# Mutating a minibinder against antibiotic biosynthesis monooxygenase

The target is antibiotic biosynthesis monooxygenase from Actinomycetes.

Target sequence: MSSGPTAHASVLRHKAVPGRRDQLIEAWRRNMPEAVTDNDGHVAYVLCASFADPDELLIFQHYRSAADAQRFLGNPAYLKYLEESRDLLAGPPEVEPVEPLWSKGPVQDTVGPLNP

Starting binder: SEARRRNQRLVREWAAFEETLLRLNDSLFRKAKAAGDDEEEWRRRFRENREAIDDIIDDIIDEIEADDGGGGARRARRRARR

The predicted pose of the binder on its target:
């Protein structure tokens, strides 16, 4: 077993140029939903508009495996979104790798008997 | 100028992001190699990722050069051609 060097999940922040968050969302909508929906490698993908910063989007991504995460870096829809959003972004996406510790879902009772 | 300083900062930030993705790819690739995926395909996909980011950086550099007083007409012509 390799030590857990890289999480298969990340939190991303996409900061839009002031006033352009809706346009950034539209670039995302044109390119990303089909690629994410058709990608069995995504366990979860949640796109959120921040209330605290009207120019910011937050994304949580979780992949089945390192291979699936790596494969998505070259996904044509993702690359096209990046290209189309170039002038709408105030800077590059910020990426923070994370390890999910718990999530609600229809799992086998792996968390049921953890009653502290 | 403010625009020049902003663009110089953006070049550094996008380059740092590219470097972050390179390190992430190296780590993921070492783990993913055991999965039996096509290694040449993975290398191609990552090259495409880097090229997309390089294009962004190049566009910002072009803006810096236009702001240096030599390229305002060229920059306007580039936008008109799009």
């Amino acid at each position: 077993m390799s030590s857990g060097p890289t999480a298969h999940a990340s939190v991303l922040r996409h900061k839009a140029v002031p006033g352009r968050r809706d346009q950034l969302i539209e670039a995302w909508r044109r390119n990303m939903p089909e690629a994410v929906t058709d990608n069995d490698g995504h366990v979860a993908y949640v796109l959120c508009a921040s209330f605290a910063d009207p120019d910011e989007l937050l994304i949580f991504q979780h992949y089945r495996s390192a291979a699936d995460a790596q494969r998505f870096l070259g996904n044509p829809a993702y690359l096209k979104y990046l290209e189309e959003s170039r002038d709408l972004l105030a800077g590059p996406p910020e990426v923070e790798p994370v390890e999910p510790l718990w999530s609600k879902g229809p799992v086998q009772d792996t968390v049921g008997p953890l009653n502290p | 100028s403010e625009a020049r300083r902003r663009n110089q900062r953006l070049v550094r930030e996008w380059a740092a992001f590219e470097e972050t993705l390179l390190r992430l790819n190296d780590s993921l690739f070492r783990k993913a190699k055991a999965a039996g995926d096509d290694e040449e395909e993975w290398r191609r996909r990552f090259r495409e990722n880097r090229e997309a980011i390089d294009d962004i950086i190049d566009d910002i550099i072009d803006e810096i050069e236009a702001d240096d007083g030599g390229g305002g007409a060229r920059r306007a012509r580039r936008r008109a051609r799009r």

All structures and outcomes here are computed predictions, with nothing measured in a lab.

## Trial 1

Problem: What do Glu48Asp and Asn49Arg, in helix 2 of the starting binder, do?

Solution: Computed binding drops sharply, and no reliable pose emerges. Glu48 only grazes the target, whereas Asn49 hydrogen-bonds to the backbone of target Leu73 and touches target Leu79, where a long arginine may not fit. The start remains the working design.

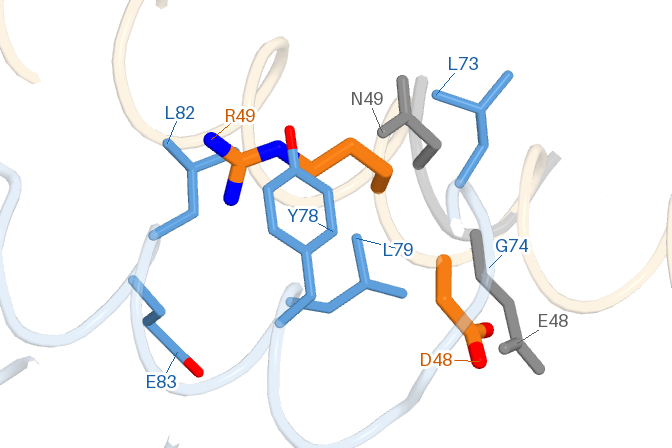
Asn49Arg and Glu48Asp on the earlier pose, with old side chains gray, new ones orange, and target residues, including Leu73, Gly74 and Leu79, blue. Dashes in these pictures mark polar contacts in a single prediction; the discussion ignores those that don't recur across predictions.

## Trial 2

Problem: How do Glu13Met (helix 1) and Trp42Ile (helix 2) affect the binder?

Solution: The modelled interaction gets much stronger, and both mutations enter the working design. Met13, like glutamate, rests against target Pro92. Position 42 trades packing against target Gln70 for a hydrogen bond to it from the binder's backbone, and binder Ile56 gains contact with target Glu83. Losing the bulky ring may let helix 2 settle, but neither mutation is tested alone.

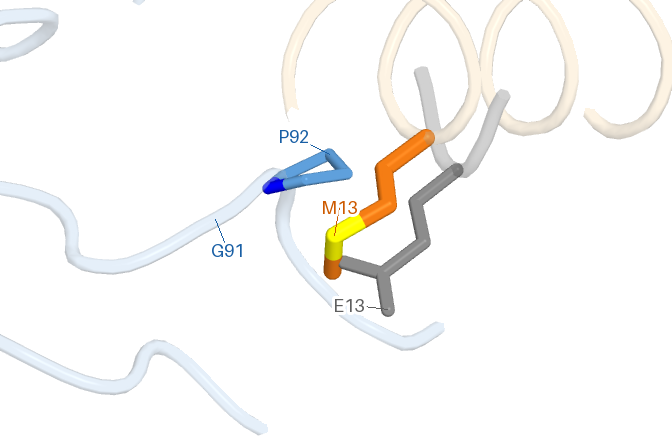
Glu13Met beside target Gly91 and Pro92.

## Trial 3

Problem: What follows from Lys31Arg in helix 1 and Asp37Thr in a binder loop?

Solution: The variant ranks below the working design. Arg31 keeps the hydrogen bond to target His8 but loses one to the backbone of target Ala7, along with contact with target Ala66. Closer packing of Thr37 against target Ala67 apparently cannot compensate.

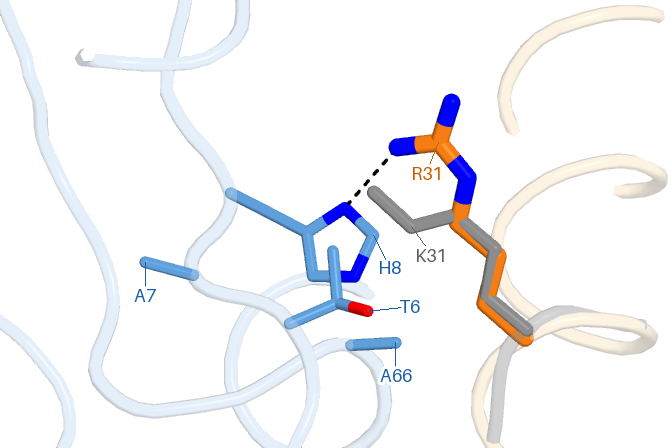
Lys31Arg near target Ala7, His8 and Ala66.

## Trial 4

Problem: Binder helix 1 takes Phe17Tyr and Leu28Val. What happens?

Solution: Computed binding goes down, although Tyr17 adds a hydrogen bond to target Tyr78 and contact with target Leu82. The shorter Val28 misses target Ala66, while binder Trp14 and Leu24 lose target Gly91 and Leu73, respectively. The lost packing may outweigh the new bond.

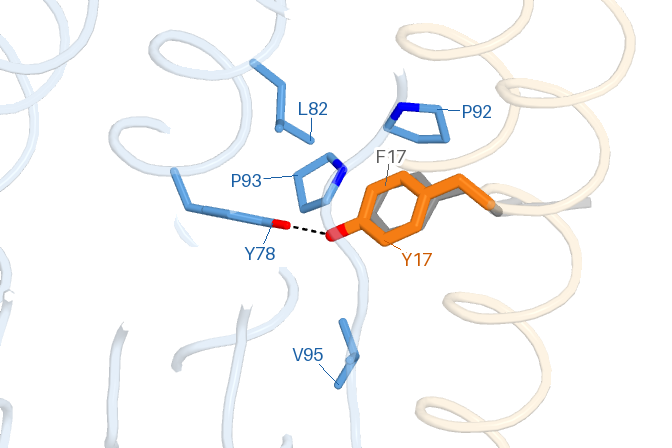
Phe17Tyr among target Tyr78, Leu82, Pro92 and Pro93.

## Trial 5

Problem: How does the binder fare with Ala32Phe (helix 1) and Arg45Tyr (helix 2)?

Solution: It ranks far lower and cannot be placed with confidence. Ala32 sits against target Ala67, and Arg45 against target Gln70 and Arg71. Either new ring could crowd this target helix.

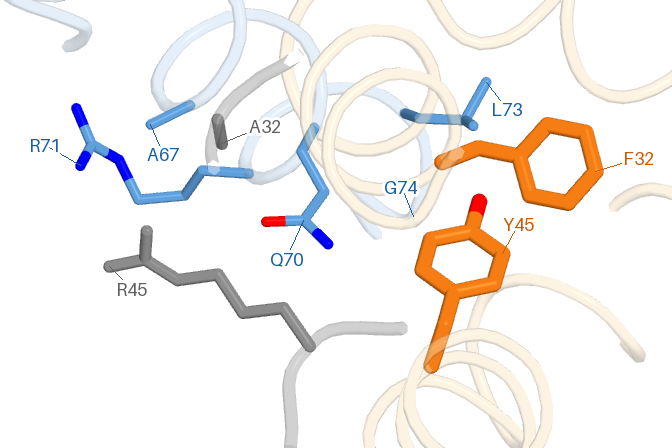
Ala32Phe and Arg45Tyr overlaid on the earlier pose, by target Ala67, Gln70 and Arg71.

## Trial 6

Problem: What do Phe17Gln and Asn25Phe do in binder helix 1?

Solution: They are predicted to diminish binding greatly, leaving the pose uncertain. The pair removes a ring from target Pro92 and Pro93 and adds one beside target Leu73. Lost packing or new crowding could be responsible.

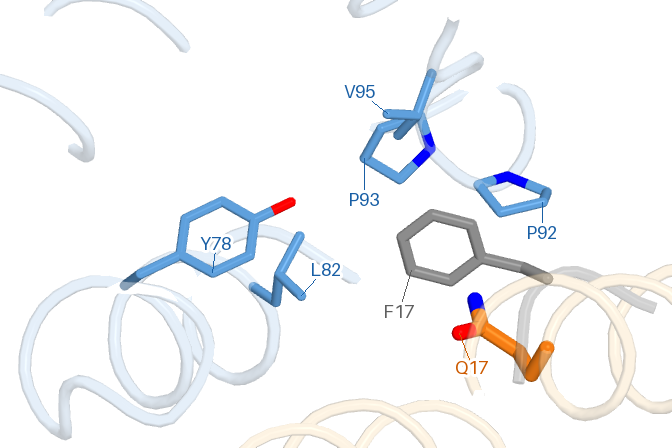
Phe17Gln overlaid on the earlier pose, near target Pro92 and Pro93.

## Trial 7

Problem: What comes of Phe29Val and Ala35Val, both in binder helix 1?

Solution: The modelled interaction gets much weaker, and the pose shifts. Val29 loses a glancing contact with target Gln70, while position 35 still meets target Thr6. Despite gains elsewhere, binder Trp14, Asn25 and Ala32 lose target Pro93, Leu73 and Ala67, respectively. Phe29 may support the binder's fold, or Val35 may need more room.

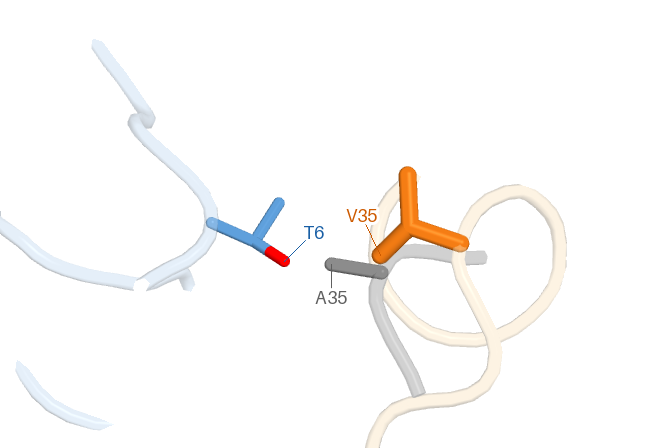
Ala35Val at target Thr6, with the old binder overlaid on the new pose.

## Trial 8

Problem: Binder helix 2 receives Arg45Gln and Ile56Thr. What results?

Solution: The pair is predicted to boost binding and joins the working design. Gln45 still meets target Gln70 and Arg71 but puts no positive charge beside that arginine, plausibly easing repulsion. Thr56 keeps target Leu79 and Glu83. Binder Met13 gains target Leu89 and Gly91, while binder Trp14 leaves target Gly91, Pro92 and Pro93 for Leu82. Neither mutation's share is isolated.

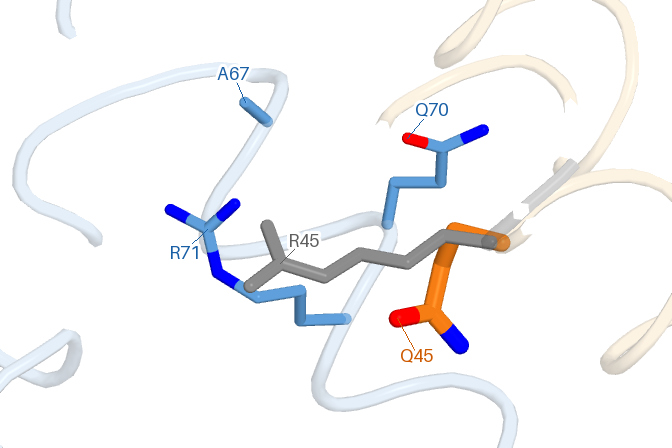
Arg45Gln beside target Gln70 and Arg71.

## Trial 9

Problem: What is the effect of Thr56Ala and Asp67Glu in binder helix 2?

Solution: Computed binding holds about level, so neither is kept. Ala56 retains target Leu79 but loses target Glu83, apparently a dispensable contact. Either acid at position 67 forms a salt bridge with target Arg86.

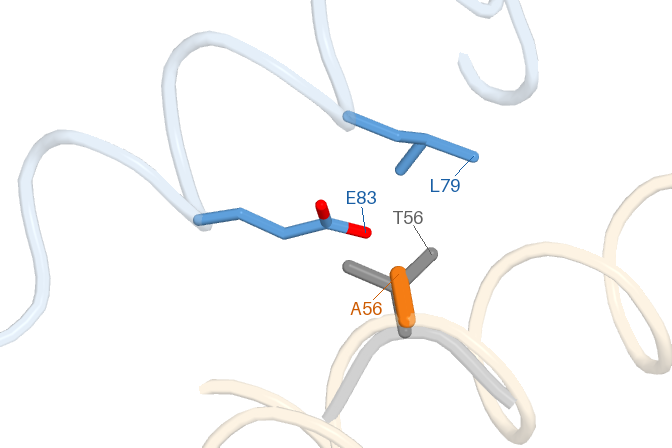
Thr56Ala beside target Leu79 and Glu83.

## Trial 10

Problem: Where does the binder rank with Lys31Met (helix 1) and Glu41Ala (helix 2)?

Solution: It ranks about the same, and the working design stands. Met31 trades a hydrogen bond to target His8 and contact with target Ala66 for packing against target His8 and Pro97, perhaps an even exchange. Position 41 makes no lasting contact either way.

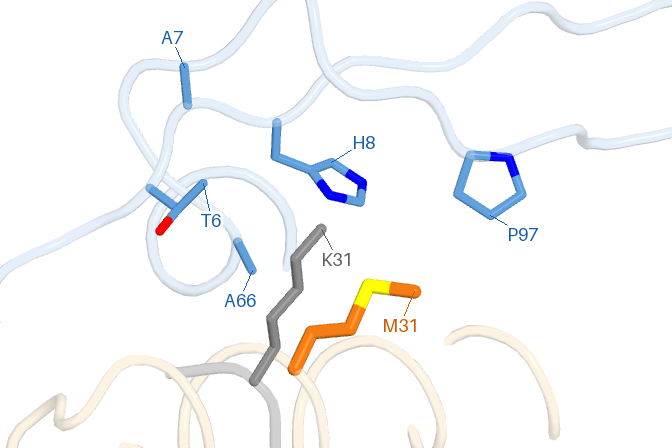
Lys31Met near target His8, Ala66 and Pro97.

## Trial 11

Problem: How do the binder mutations Leu28Gly (helix 1) and Glu63Gly (helix 2) fare?

Solution: The modelled interaction gets weaker. Leu28's packing against target His8, Ala66, Ala69 and Gln70 largely disappears, and Glu63's salt bridge to target Arg86 is lost. Either loss could matter, as could glycine's tendency to loosen helices.

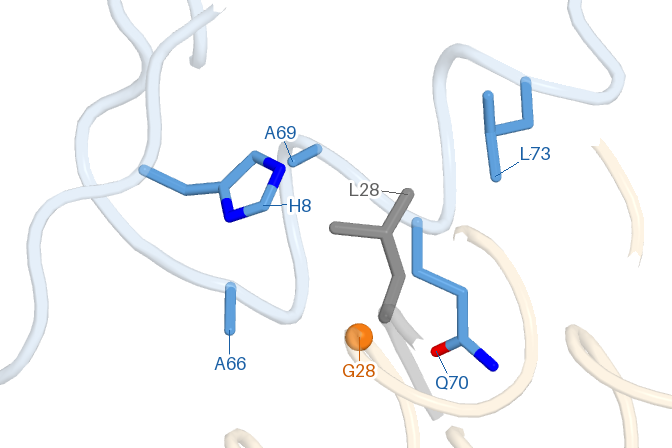
Leu28Gly facing target His8, Ala66, Ala69 and Gln70.

## Trial 12

Problem: What if the binder carries Met13Arg (helix 1) and Asp67Glu (helix 2)?

Solution: Predicted binding barely changes, and neither is adopted. Arg13 keeps target Pro92 but loses target Leu89 and Gly91. Binder Trp14 moves from target Leu82 and Arg86 to Gly91, Pro92 and Pro93, possibly compensating. Glu67 preserves the bridge to target Arg86.

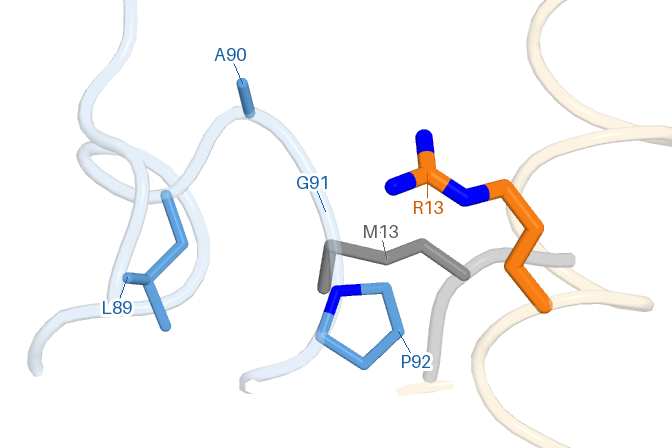
Met13Arg beside target Leu89, Gly91 and Pro92.

## Trial 13

Problem: What do Asn25Thr (helix 1) and Ile53Glu (helix 2) do to the binder?

Solution: Computed binding falls steeply, with no dependable pose. Both original residues lie against target Leu73. Burying a charge beside that leucine is probably costly, and branched threonine may also suit the helix poorly.

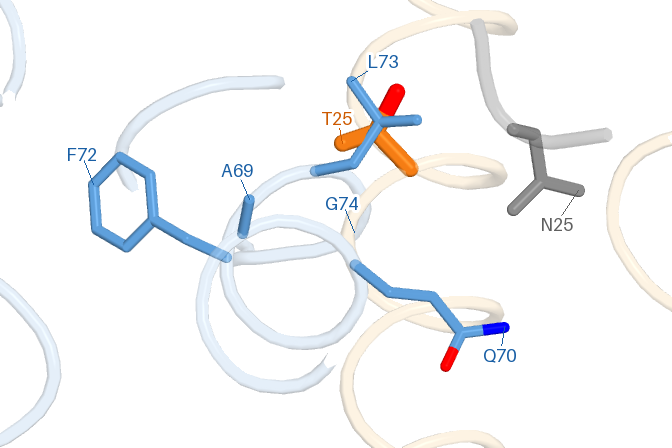
Asn25Thr overlaid on the earlier pose, near target Gln70 and Leu73.

## Trial 14

Problem: How does the binder respond to Met13Ala (helix 1) and Ala76Arg (helix 3)?

Solution: It ranks roughly level with the working design, which stays. Ala13 touches only target Pro92, and binder Trp14 again moves onto that loop, perhaps filling the vacated space. Neither residue at position 76 steadily touches the target.

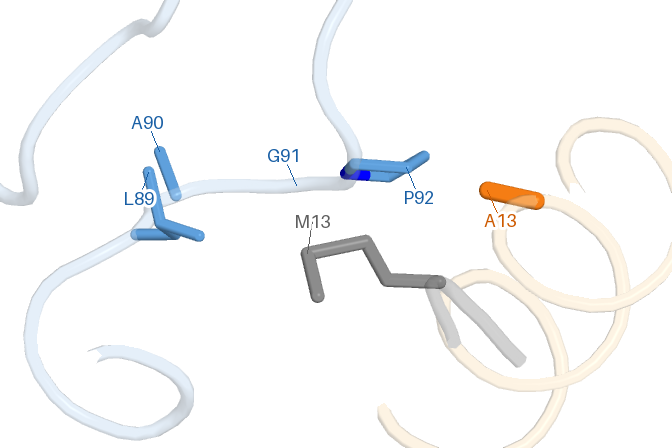
Met13Ala beside target Leu89, Gly91 and Pro92.

## Trial 15

Problem: What happens with the binder mutations Met13Glu (helix 1) and Phe46His (helix 2)?

Solution: The modelled interaction is essentially unchanged, and neither is kept. Glu13 retains target Pro92, binder Trp14 shifts as before, and position 46 still only brushes target Gln70. Tolerance of the original glutamate hints that Trp42Ile mattered more in trial 2, though the background differs.

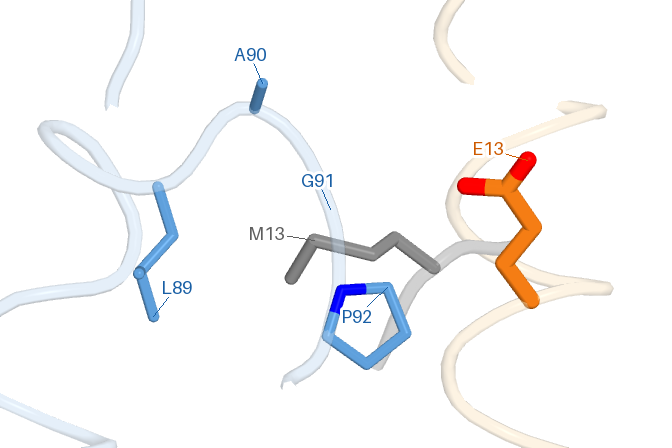
Met13Glu beside target Leu89, Gly91 and Pro92.

## Trial 16

Problem: What if Met13Glu comes with Asn49Asp in binder helix 2?

Solution: This pair is predicted to diminish binding. Binder Glu13 and Trp14 behave as in trial 15, which points to Asn49Asp. The hydrogen bond from position 49 moves from the backbone of target Gln70 to that of Gly74. Aspartate lacks asparagine's donor group, and its charge may be unwelcome here.

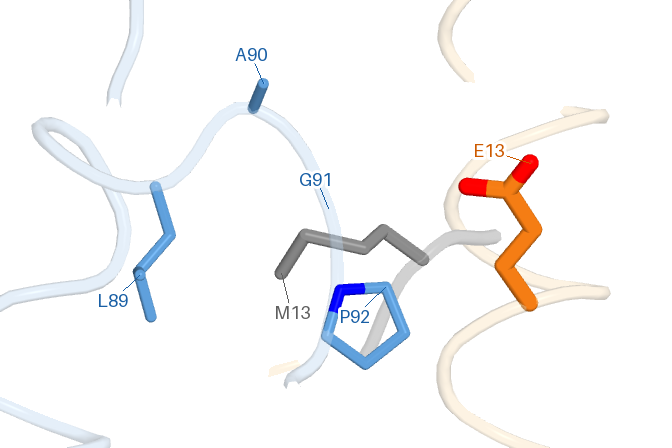
Met13Glu with target Leu89 through Pro92.

## Trial 17

Problem: How does the binder rank with Phe17Gln (helix 1) and Phe46Tyr (helix 2)?

Solution: Its rank hardly moves, and the working design stays. Gln17 keeps target Pro93 but loses target Leu82 and Pro92, while Tyr46 only skims target Gln70. New contacts, including binder Thr20 with target Pro93, may compensate. Asn25Phe now looks the likelier cause in trial 6, albeit on a different background.

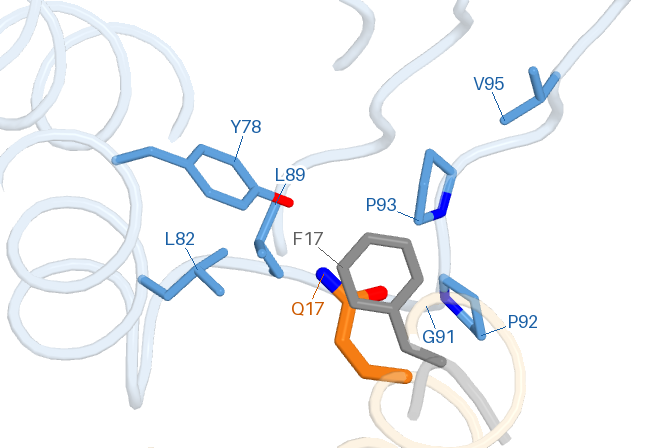
Phe17Gln among target Leu82, Pro92 and Pro93.

## Trial 18

Problem: What follows from Trp14Tyr (helix 1) and Ile42Asn (helix 2) in the binder?

Solution: Computed binding goes far down. Trp14 lies against target Leu82, Arg86 and Leu89 and hydrogen-bonds to that arginine's backbone, whereas the smaller Tyr14 meets only target Pro92. Asn42 loses the backbone hydrogen bond to target Gln70. Both losses may contribute.

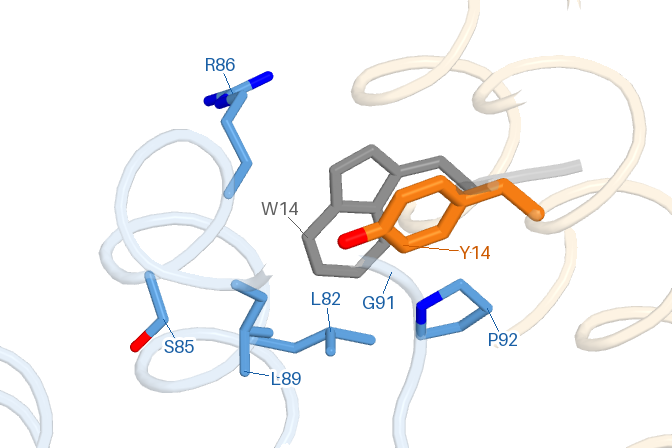
Trp14Tyr among target Leu82, Arg86, Leu89 and Pro92.

## Trial 19

Problem: What do Met13Gln (helix 1) and Asp67Glu (helix 2) mean for the binder?

Solution: Predicted binding stays about the same, and neither is adopted. Gln13 keeps only target Pro92, and binder Thr56 loses target Glu83. Glu67 still bridges to target Arg86. Binder Trp14 gives up target Leu82 and its backbone hydrogen bond for target Gly91, Pro92 and Pro93, seemingly a comparable arrangement.

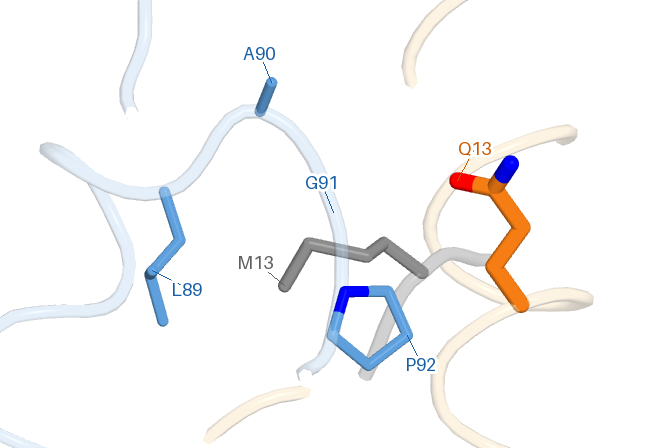
Met13Gln beside target Leu89, Gly91 and Pro92.

## What this target wants

The best-ranked design comes from trial 8 and carries Glu13Met, Trp42Ile, Arg45Gln and Ile56Thr. It ranks far above the start, with a confidently predicted interface.

Final binder: SEARRRNQRLVRMWAAFEETLLRLNDSLFRKAKAAGDDEEEIRRQFRENREAIDDTIDDIIDEIEADDGGGGARRARRRARR

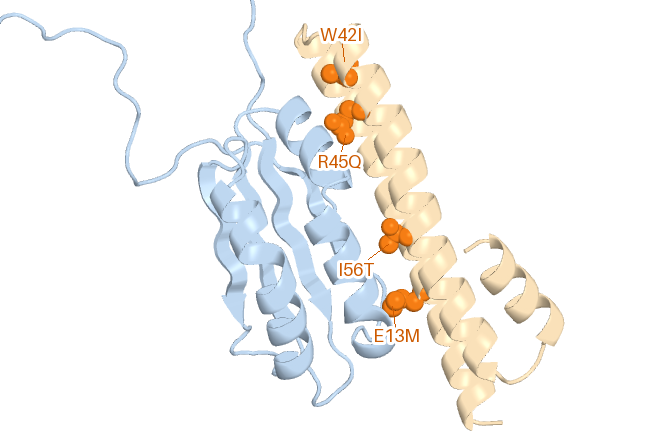
The final complex, with the target pale blue, the binder pale orange and side chains that differ from the start as orange spheres.

Binder helices 1 and 2 carry the interface, though paired mutations make each position's role an inference. The predictions favor tryptophan at 14 against target Leu82, Arg86 and Leu89, and leucine at 28 across target His8, Ala66, Ala69 and Gln70. Along the target helix from Ala67 to Leu73, they favor uncharged, nonaromatic binder residues: Asn25, Ala32, Ile42, Gln45, Asn49 and Ile53. Acids at binder positions 63 and 67 complement target Arg86.

Binder position 13 accepts varied side chains, and 17, 31, 46 and 56 tolerate some changes. The predictions disfavor variants that put rings at 25, 32 or 45, put charges at 49 or 53, or shrink binder Trp14, Leu28 or Phe29.